Q: The target is a DUF3081 domain-containing protein from Gammaproteobacteria, possibly just one domain of it: MTHHWATRDALLLFDVIVSTGQYSEGARELSGIRAWHDYDGYTCWLSFKDLTLTITFHGGLLIECDHKQTRDEFDQQGRHLLATRKARR

The starting design is a 92-residue minibinder: SSEEKKEKLKAFMQKLVEKDPDLKYEFVFIQKYAFKDLDKFSEEQQEEIIMKHARGLNPELAKLIEELGMSLDEFKEAYKEFAEQLEKELEQ

Computed backbone of the complex, before any changes:
Amino acid sequence: MTHHWATRDALLLFDVIVSTGQYSEGARELSGIRAWHDYDGYTCWLSFKDLTLTITFHGGLLIECDHKQTRDEFDQQGRHLLATRKARR
Amino acid sequence: SSEEKKEKLKAFMQKLVEKDPDLKYEFVFIQKYAFKDLDKFSEEQQEEIIMKHARGLNPELAKLIEELGMSLDEFKEAYKEFAEQLEKELEQ
Repeated sequence: MTHHWATRDALLLFDVIVSTGQYSEGARELSGIRAWHDYDGYTCWLSFKDLTLTITFHGGLLIECDHKQTRDEFDQQGRHLLATRKARR
Repeated sequence: SSEEKKEKLKAFMQKLVEKDPDLKYEFVFIQKYAFKDLDKFSEEQQEEIIMKHARGLNPELAKLIEELGMSLDEFKEAYKEFAEQLEKELEQ
């Protein structure tokens, strides 16, 4: 398993969740991953269990997670959702 | 004229994307998640949000916006047109 995320791929994942996920309590959710953004859109977040991925435009990517197993699950789920996105063409 | 300002802005943004093609994604998602709903903010807040993103993309872009003297509507329209063009390119 790898845990490197390019900002491009994190933004694409964010867009998949927001555009196709179901709204619940201030965020969109798909496959257990929640997505939301700040008032000015400068910061976007993804969460999965205790994992939080923070995307700051022009400022980089930060992943915070207490458990390696959760990180591995997120990486696998995120890659699957991106692969399914490409199949839509 | 207003059309000249918009074309100069789009030409500069096109140059940025040609130097760094990954910027296409940032331009598109900034439109989608930052600029699309700007109308809900005061004009002063809209200017702050626009300039924050412009400086982050490229400090020379922020200078160009100021030098052209673009109104909020002029900038938003030109940016939207450019971002929509990029989105079509990415969907091919």

What does the site look like?

A: One side is a helical surface carrying the target's Arg8, Leu11, Leu12, Phe14, Asp15 and Val18. The other is made of loops, one running from Tyr39 to Tyr42 and another holding Phe57 and His58. The binder's second helix lies against the helical surface and reaches both loops, while its third helix meets the loops. All the structures and binding effects here are computed estimates, and only experiments could confirm them.

Q: What does the first trial, Ile30→Phe + His53→Glu, do?

A: Predicted binding is far weaker, and no reliable complex emerges. In the starting design, Ile30 rests on the target's Phe57, while His53 hydrogen-bonds to the backbone of target Asp40 and lies against Tyr42. Glutamate may be repelled by Asp40, or phenylalanine may crowd Phe57, but the effects cannot be separated.

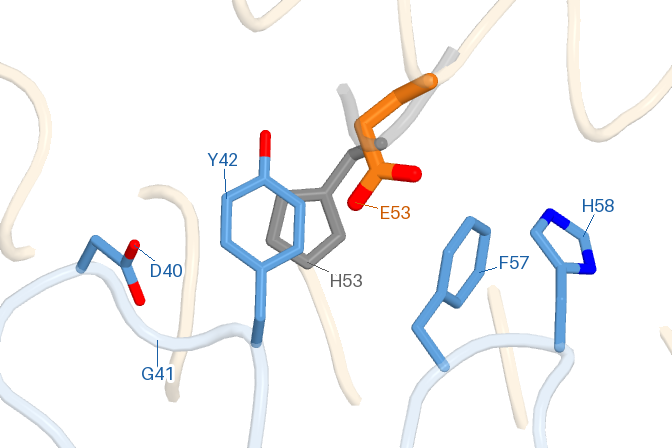
His53→Glu near target Asp40, Gly41 and Tyr42, with the old side chain gray, the new one orange and target residues blue. Throughout, dashed lines are the polar contacts of just the one model drawn; a bond that most other predictions lack is treated as absent in the text.

Q: What about Ile30→Met?

A: It is a better predicted binder and becomes the working design. Methionine, on the second helix, touches the target's Phe57 as isoleucine does. Binder Lys32 gains a hydrogen bond to target Ser19, while binder Tyr33 loses contact with target His37. The flexible side chain may let the helix settle differently.

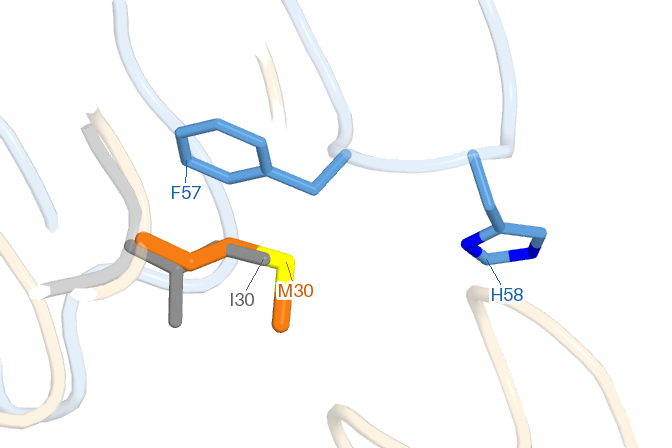
Ile30→Met beside target Phe57 and His58.

Q: And Lys32→Arg?

A: Predicted binding is essentially unchanged, so lysine stays. Arginine keeps the salt bridge to the target's Asp15 without the bond to Ser19, which suggests that either positive side chain can serve.

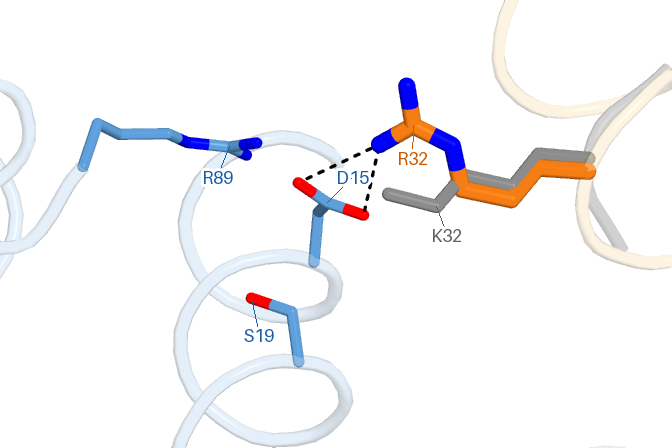
Lys32→Arg with target Asp15, Ser19 and Arg89.

Q: How does Tyr33→His fare?

A: It is a far poorer predicted binder. Like tyrosine, histidine touches the target's Phe14 and Val18 and hydrogen-bonds to Asp15, so its own contacts do not explain the drop. Binder Phe29, however, trades target Leu12, Asp15 and Phe57 for Phe14 and Cys44. Perhaps the smaller, more polar ring fills this hydrophobic patch less well and the packing shifts.

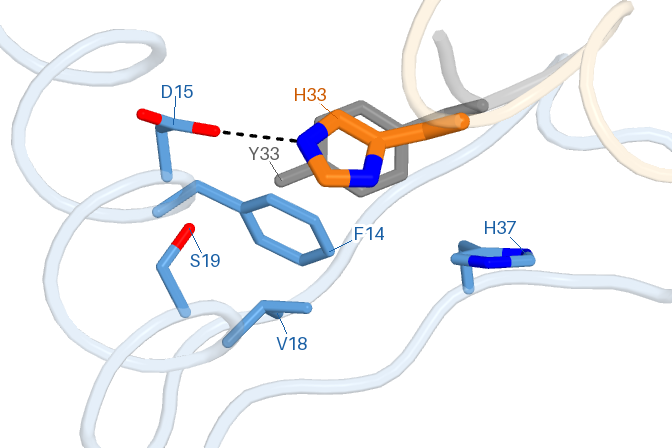
Tyr33→His among target Phe14, Asp15 and Val18.

Q: What happens with Lys52→Leu, on the third helix?

A: Predicted binding becomes much weaker. Leucine still lies against the target's Tyr42 but cannot form lysine's salt bridge to Asp40, and binder Lys32 loses its bond to target Ser19. Packing alone seems insufficient beside this acidic loop residue.

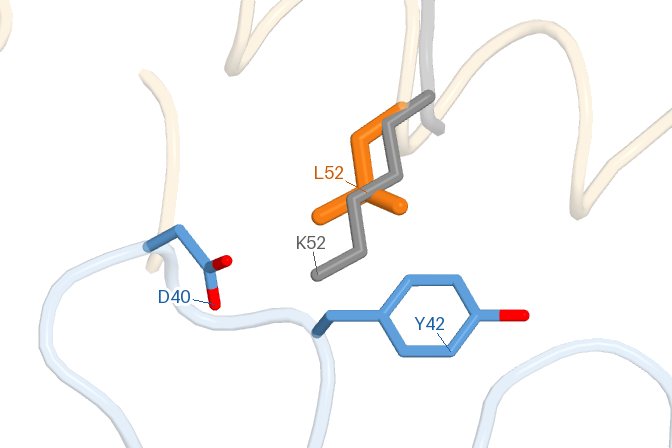
Lys52→Leu next to target Asp40 and Tyr42.

Q: And Glu26→Ser + Phe29→Met?

A: Predicted binding is stronger, and both mutations join Met30 in the working design. Glu26 touches the target's Phe57 and bonds to the backbone of His58, whereas the shorter serine bonds to the backbone of Phe57. Met29 keeps phenylalanine's contacts with target Leu12, Asp15 and Phe57, though not Leu11. Binder Tyr33 now reaches Phe57 too, while Lys32 loses its bond to target Ser19. Slimmer side chains may let the helix close around Phe57, but neither mutation can be credited alone.

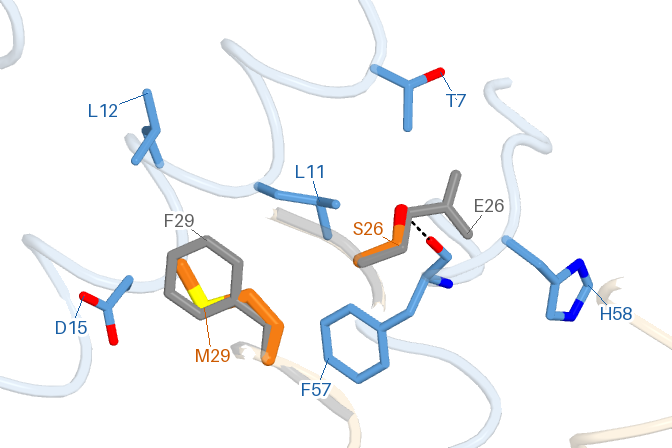
Glu26→Ser + Phe29→Met with target Leu11, Leu12, Asp15, Phe57 and His58.

Q: What comes of Ser26→Asp + Met29→Ser + Leu57→Ile?

A: That variant is a much poorer predicted binder. Asp26 touches the target's Phe57 without serine's backbone bond, Ser29 no longer reaches target Leu12 or Asp15, and binder Ile57 only grazes target His58, where leucine packs. The backbone bond from binder Gly56 to His58 also goes. The cost is probably spread over both helices.

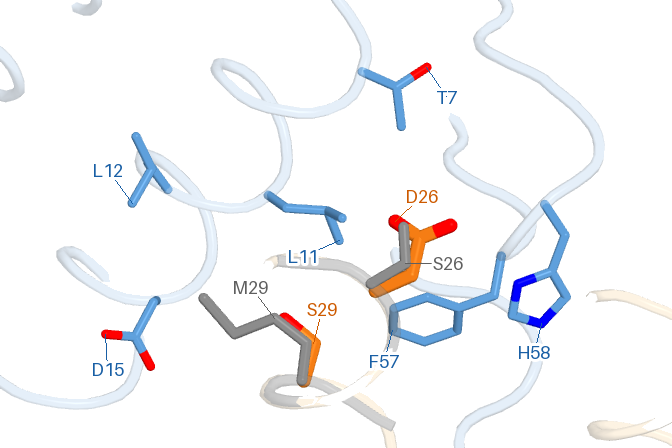
Ser26→Asp + Met29→Ser near target Leu12, Asp15, Phe57 and His58.

Q: How about Lys32→Gln + Ile49→Val + Leu57→Gly?

A: Predicted binding is weaker. Neutral Gln32 gives up the salt bridge to the target's Asp15, and Gly57 has no side chain to lay on target His58, though Val49 still meets target Asp40. Binder Met30 and His53 pick up contacts with His58 as Gly56 loses its bond there. The missing charge and the missing leucine are both plausible causes.

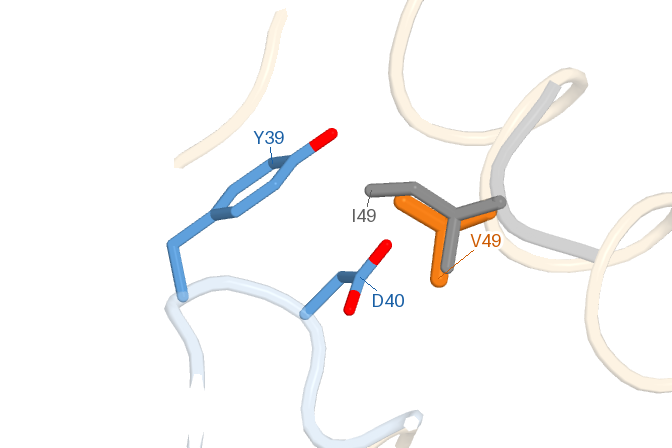
Ile49→Val beside target Tyr39 and Asp40.

Q: What does Asp22→Ala + Ala34→Leu give?

A: A far poorer predicted binder, with no dependable placement on the target. In the working design, Asp22 on the second helix forms a salt bridge with the target's Arg8, and Ala34 just brushes target Asp40 and Gly41. Alanine removes the charge at 22, and leucine may be too large beside the loop.

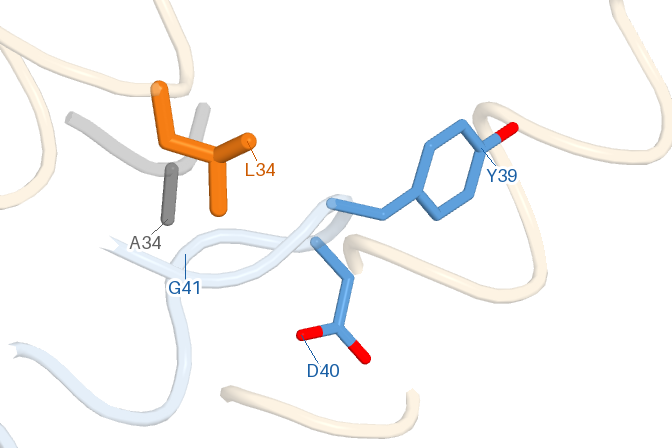
Ala34→Leu by target Tyr39, Asp40 and Gly41.

Q: And Asp22→Tyr by itself?

A: Predicted binding is weaker. Tyrosine lies against the target's Thr7 and Arg8, but the salt bridge is gone. With only one residue changed, this suggests that pairing with Arg8's charge is worth more than the added packing.

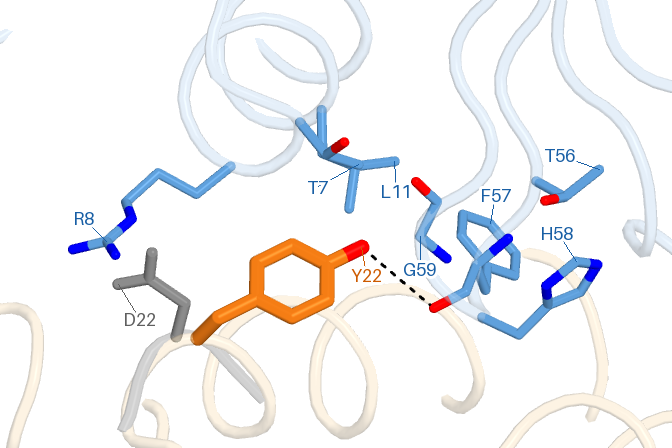
Asp22→Tyr near target Thr7, Arg8 and Leu11.

Q: What about Asp22→Leu + Tyr33→Gln + Ala34→Gln?

A: Predicted binding is far weaker, and the binder's position is too uncertain to assign new contacts. The mutations remove both the charge facing the target's Arg8 and the ring covering its Phe14, Val18 and Phe57. Either loss could matter, as could extra bulk at 34.

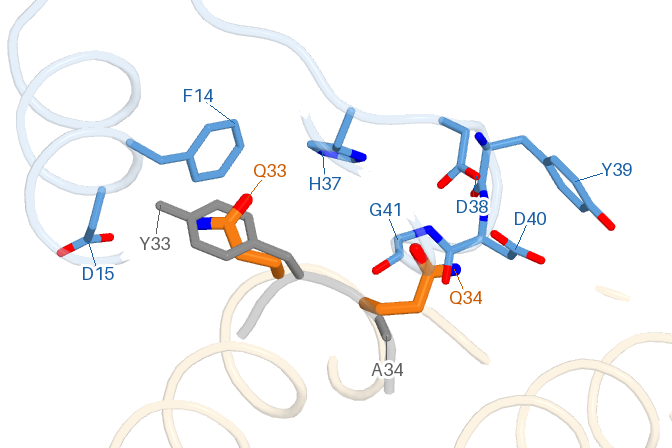
Tyr33→Gln + Ala34→Gln, laid onto the earlier design's pose, with target Phe14, Asp15, His37 and Gly41.

Q: How does Met30→Ile + Glu47→Lys + Ala78→Gly turn out?

A: It is a better predicted binder, and all three mutations are carried forward. The restored Ile30 touches the target's Phe57 as methionine does, while positions 47 and 78, on the third and fifth helices, make no lasting target contact before or after. Binder Lys32 regains its bond to target Ser19, and the backbone of binder Glu91 bonds to target Arg89, though His53 loses its packing against target Asp40. The mutated residues' own contacts do not explain the gain. Since methionine is favored earlier, the preference at 30 may depend on its neighbors, or the benefit may come from the other mutations.

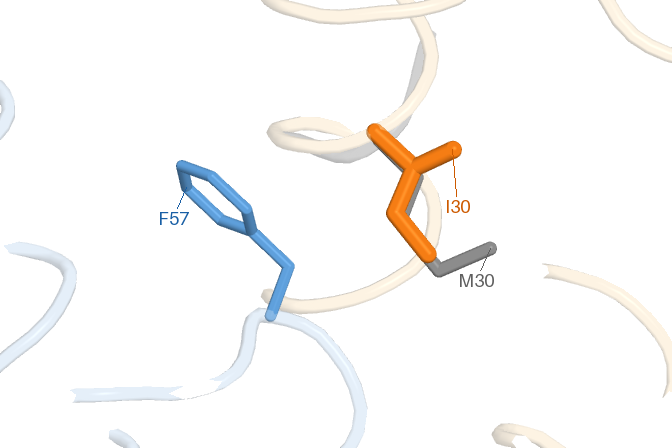
Met30→Ile beside target Phe57.

Q: And Ser26→Phe + His53→Tyr?

A: Predicted binding is much weaker. Phe26 meets the target's Thr7, Arg8 and Leu11 but forfeits the backbone bond to Phe57. Tyr53 keeps histidine's loop contacts, adding a backbone bond to target Tyr42 and packing against Phe57. Yet binder Met29, Tyr33 and Ala34 lose touch with target Leu11, Phe57 and Gly41, respectively. The larger rings may wedge the second helix away.

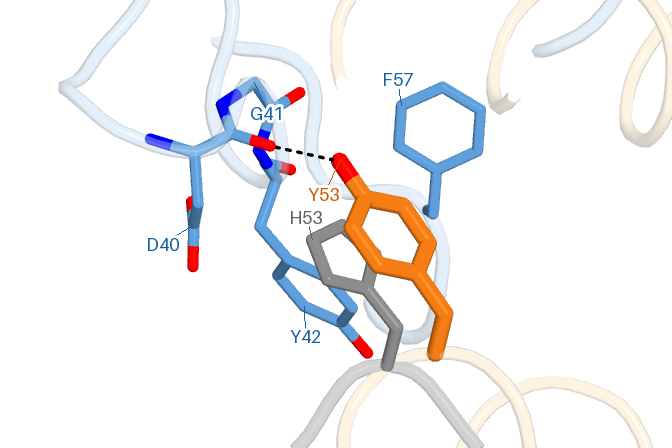
His53→Tyr with target Asp40, Gly41, Tyr42 and Phe57.

Q: What is the effect of Gln85→Lys + Leu86→Val + Leu90→Ile?

A: Predicted binding stays about level, and the working design is unchanged. These fifth-helix positions have no stable contact with the target in either version. The bond from binder Glu91 to target Arg89 disappears, so it probably contributes little.

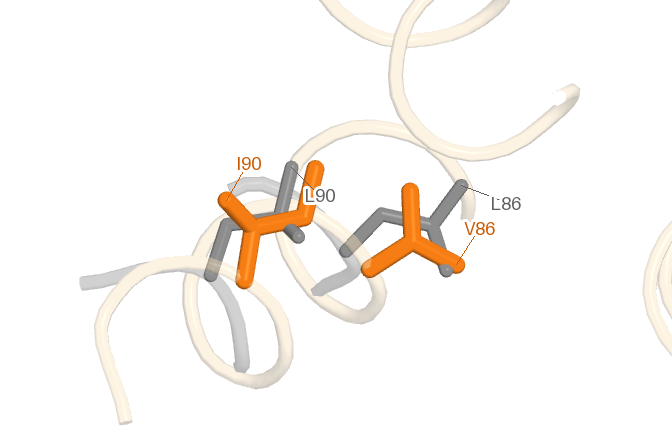
Leu86→Val + Leu90→Ile, with no target residue near enough to draw.

Q: And Asp37→Asn + Gln45→Glu?

A: It is a comparable predicted binder and is not adopted. Neither position, on the second and third helices, engages the target before or after, which may be why moving a negative charge between them is tolerated.

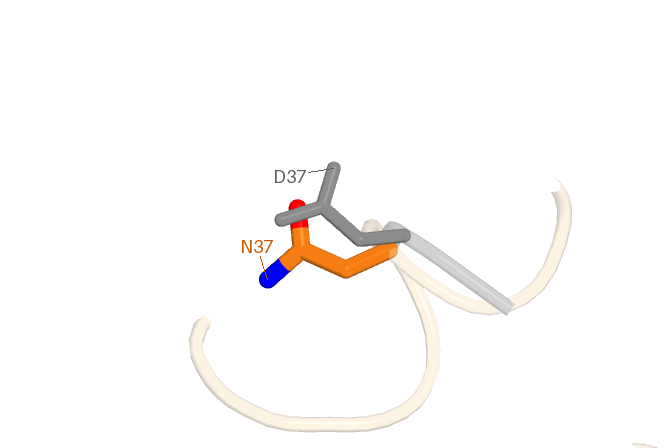
Asp37→Asn, with no target residue close enough to show.

Q: What happens with Tyr33→Val + Ile49→Lys?

A: Predicted binding is far weaker, with no convincing bound arrangement. Valine lacks tyrosine's broad ring and the hydroxyl that can bond to the target's Asp15. Lysine replaces an isoleucine that rests on target Asp40, and any attraction between those charges does not rescue the pair.

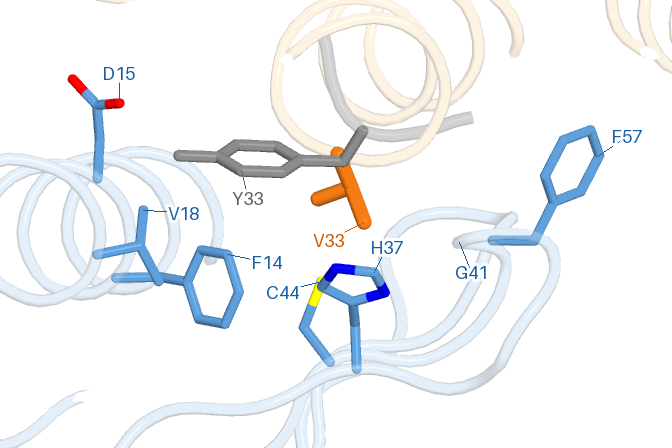
Tyr33→Val among target Phe14, Asp15, Val18 and Phe57.

Q: How about Ile49→Lys + Leu57→Val + Glu91→Ala?

A: This is a far poorer predicted binder, again without a trustworthy complex. Valine shortens the side chain that lies on the target's His58, while Glu91 bonds to target Arg89 through backbone atoms that alanine also has. Lys49 is shared with the previous trial, which makes it suspect, but neither trial isolates it.

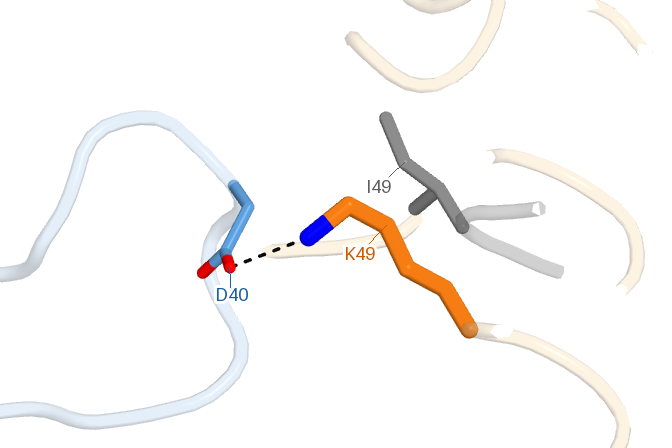
Ile49→Lys next to target Asp40.

Q: And Ser26→Glu + Phe41→Tyr + His53→Asn?

A: Predicted binding is much weaker. Glu26 touches the target's Phe57 without the backbone bond, and Tyr41, in a binder loop, only skims target Tyr39, where phenylalanine packs. Asn53 loses histidine's bonds to the backbone of target Asp40 and Gly41. Binder Tyr33 also leaves Phe57, so the interface appears to loosen in several places.

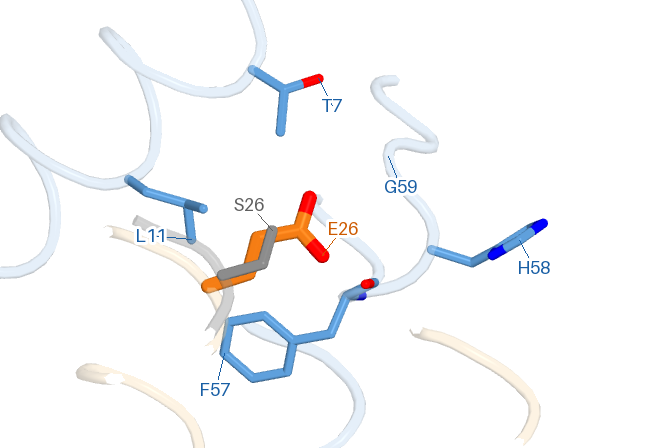
Ser26→Glu near target Leu11, Phe57 and His58.

Q: Which design is best overall?

A: The one from the twelfth trial, a far better predicted binder than the start. It differs by Glu26→Ser + Phe29→Met + Glu47→Lys + Ala78→Gly, with isoleucine back at 30.

Its sequence is: SSEEKKEKLKAFMQKLVEKDPDLKYSFVMIQKYAFKDLDKFSEEQQKEIIMKHARGLNPELAKLIEELGMSLDEFKEGYKEFAEQLEKELEQ

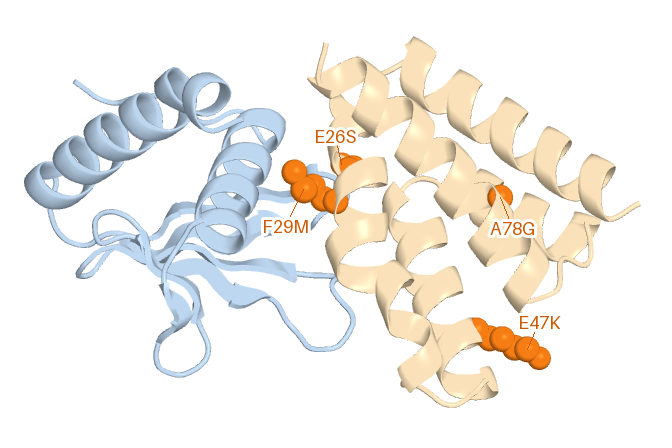
The final complex, with the target pale blue, the binder pale orange and side chains that differ from the start as orange spheres.

Q: What does this target want from a binder?

A: The predictions favor a hydrophobic center of Met29, Ile30 and Tyr33 around the target's Phe57 and helical surface, with Tyr33 also bonding to Asp15 and a small Ser26 bonding to Phe57's backbone. Around it they favor matched charges: Asp22 for target Arg8, lysine or arginine at 32 for target Asp15, and Lys52 for target Asp40. The binder's His53, Phe41, Ile49 and Leu57 hold the target's loops.

Single mutations argue against histidine at 33 and against trading the charge at 22 or 52 for packing. Combined mutations suggest, less firmly, avoiding bulk at 26 and 34, lysine at 49, replacement of His53, and shorter side chains at 29 and 57.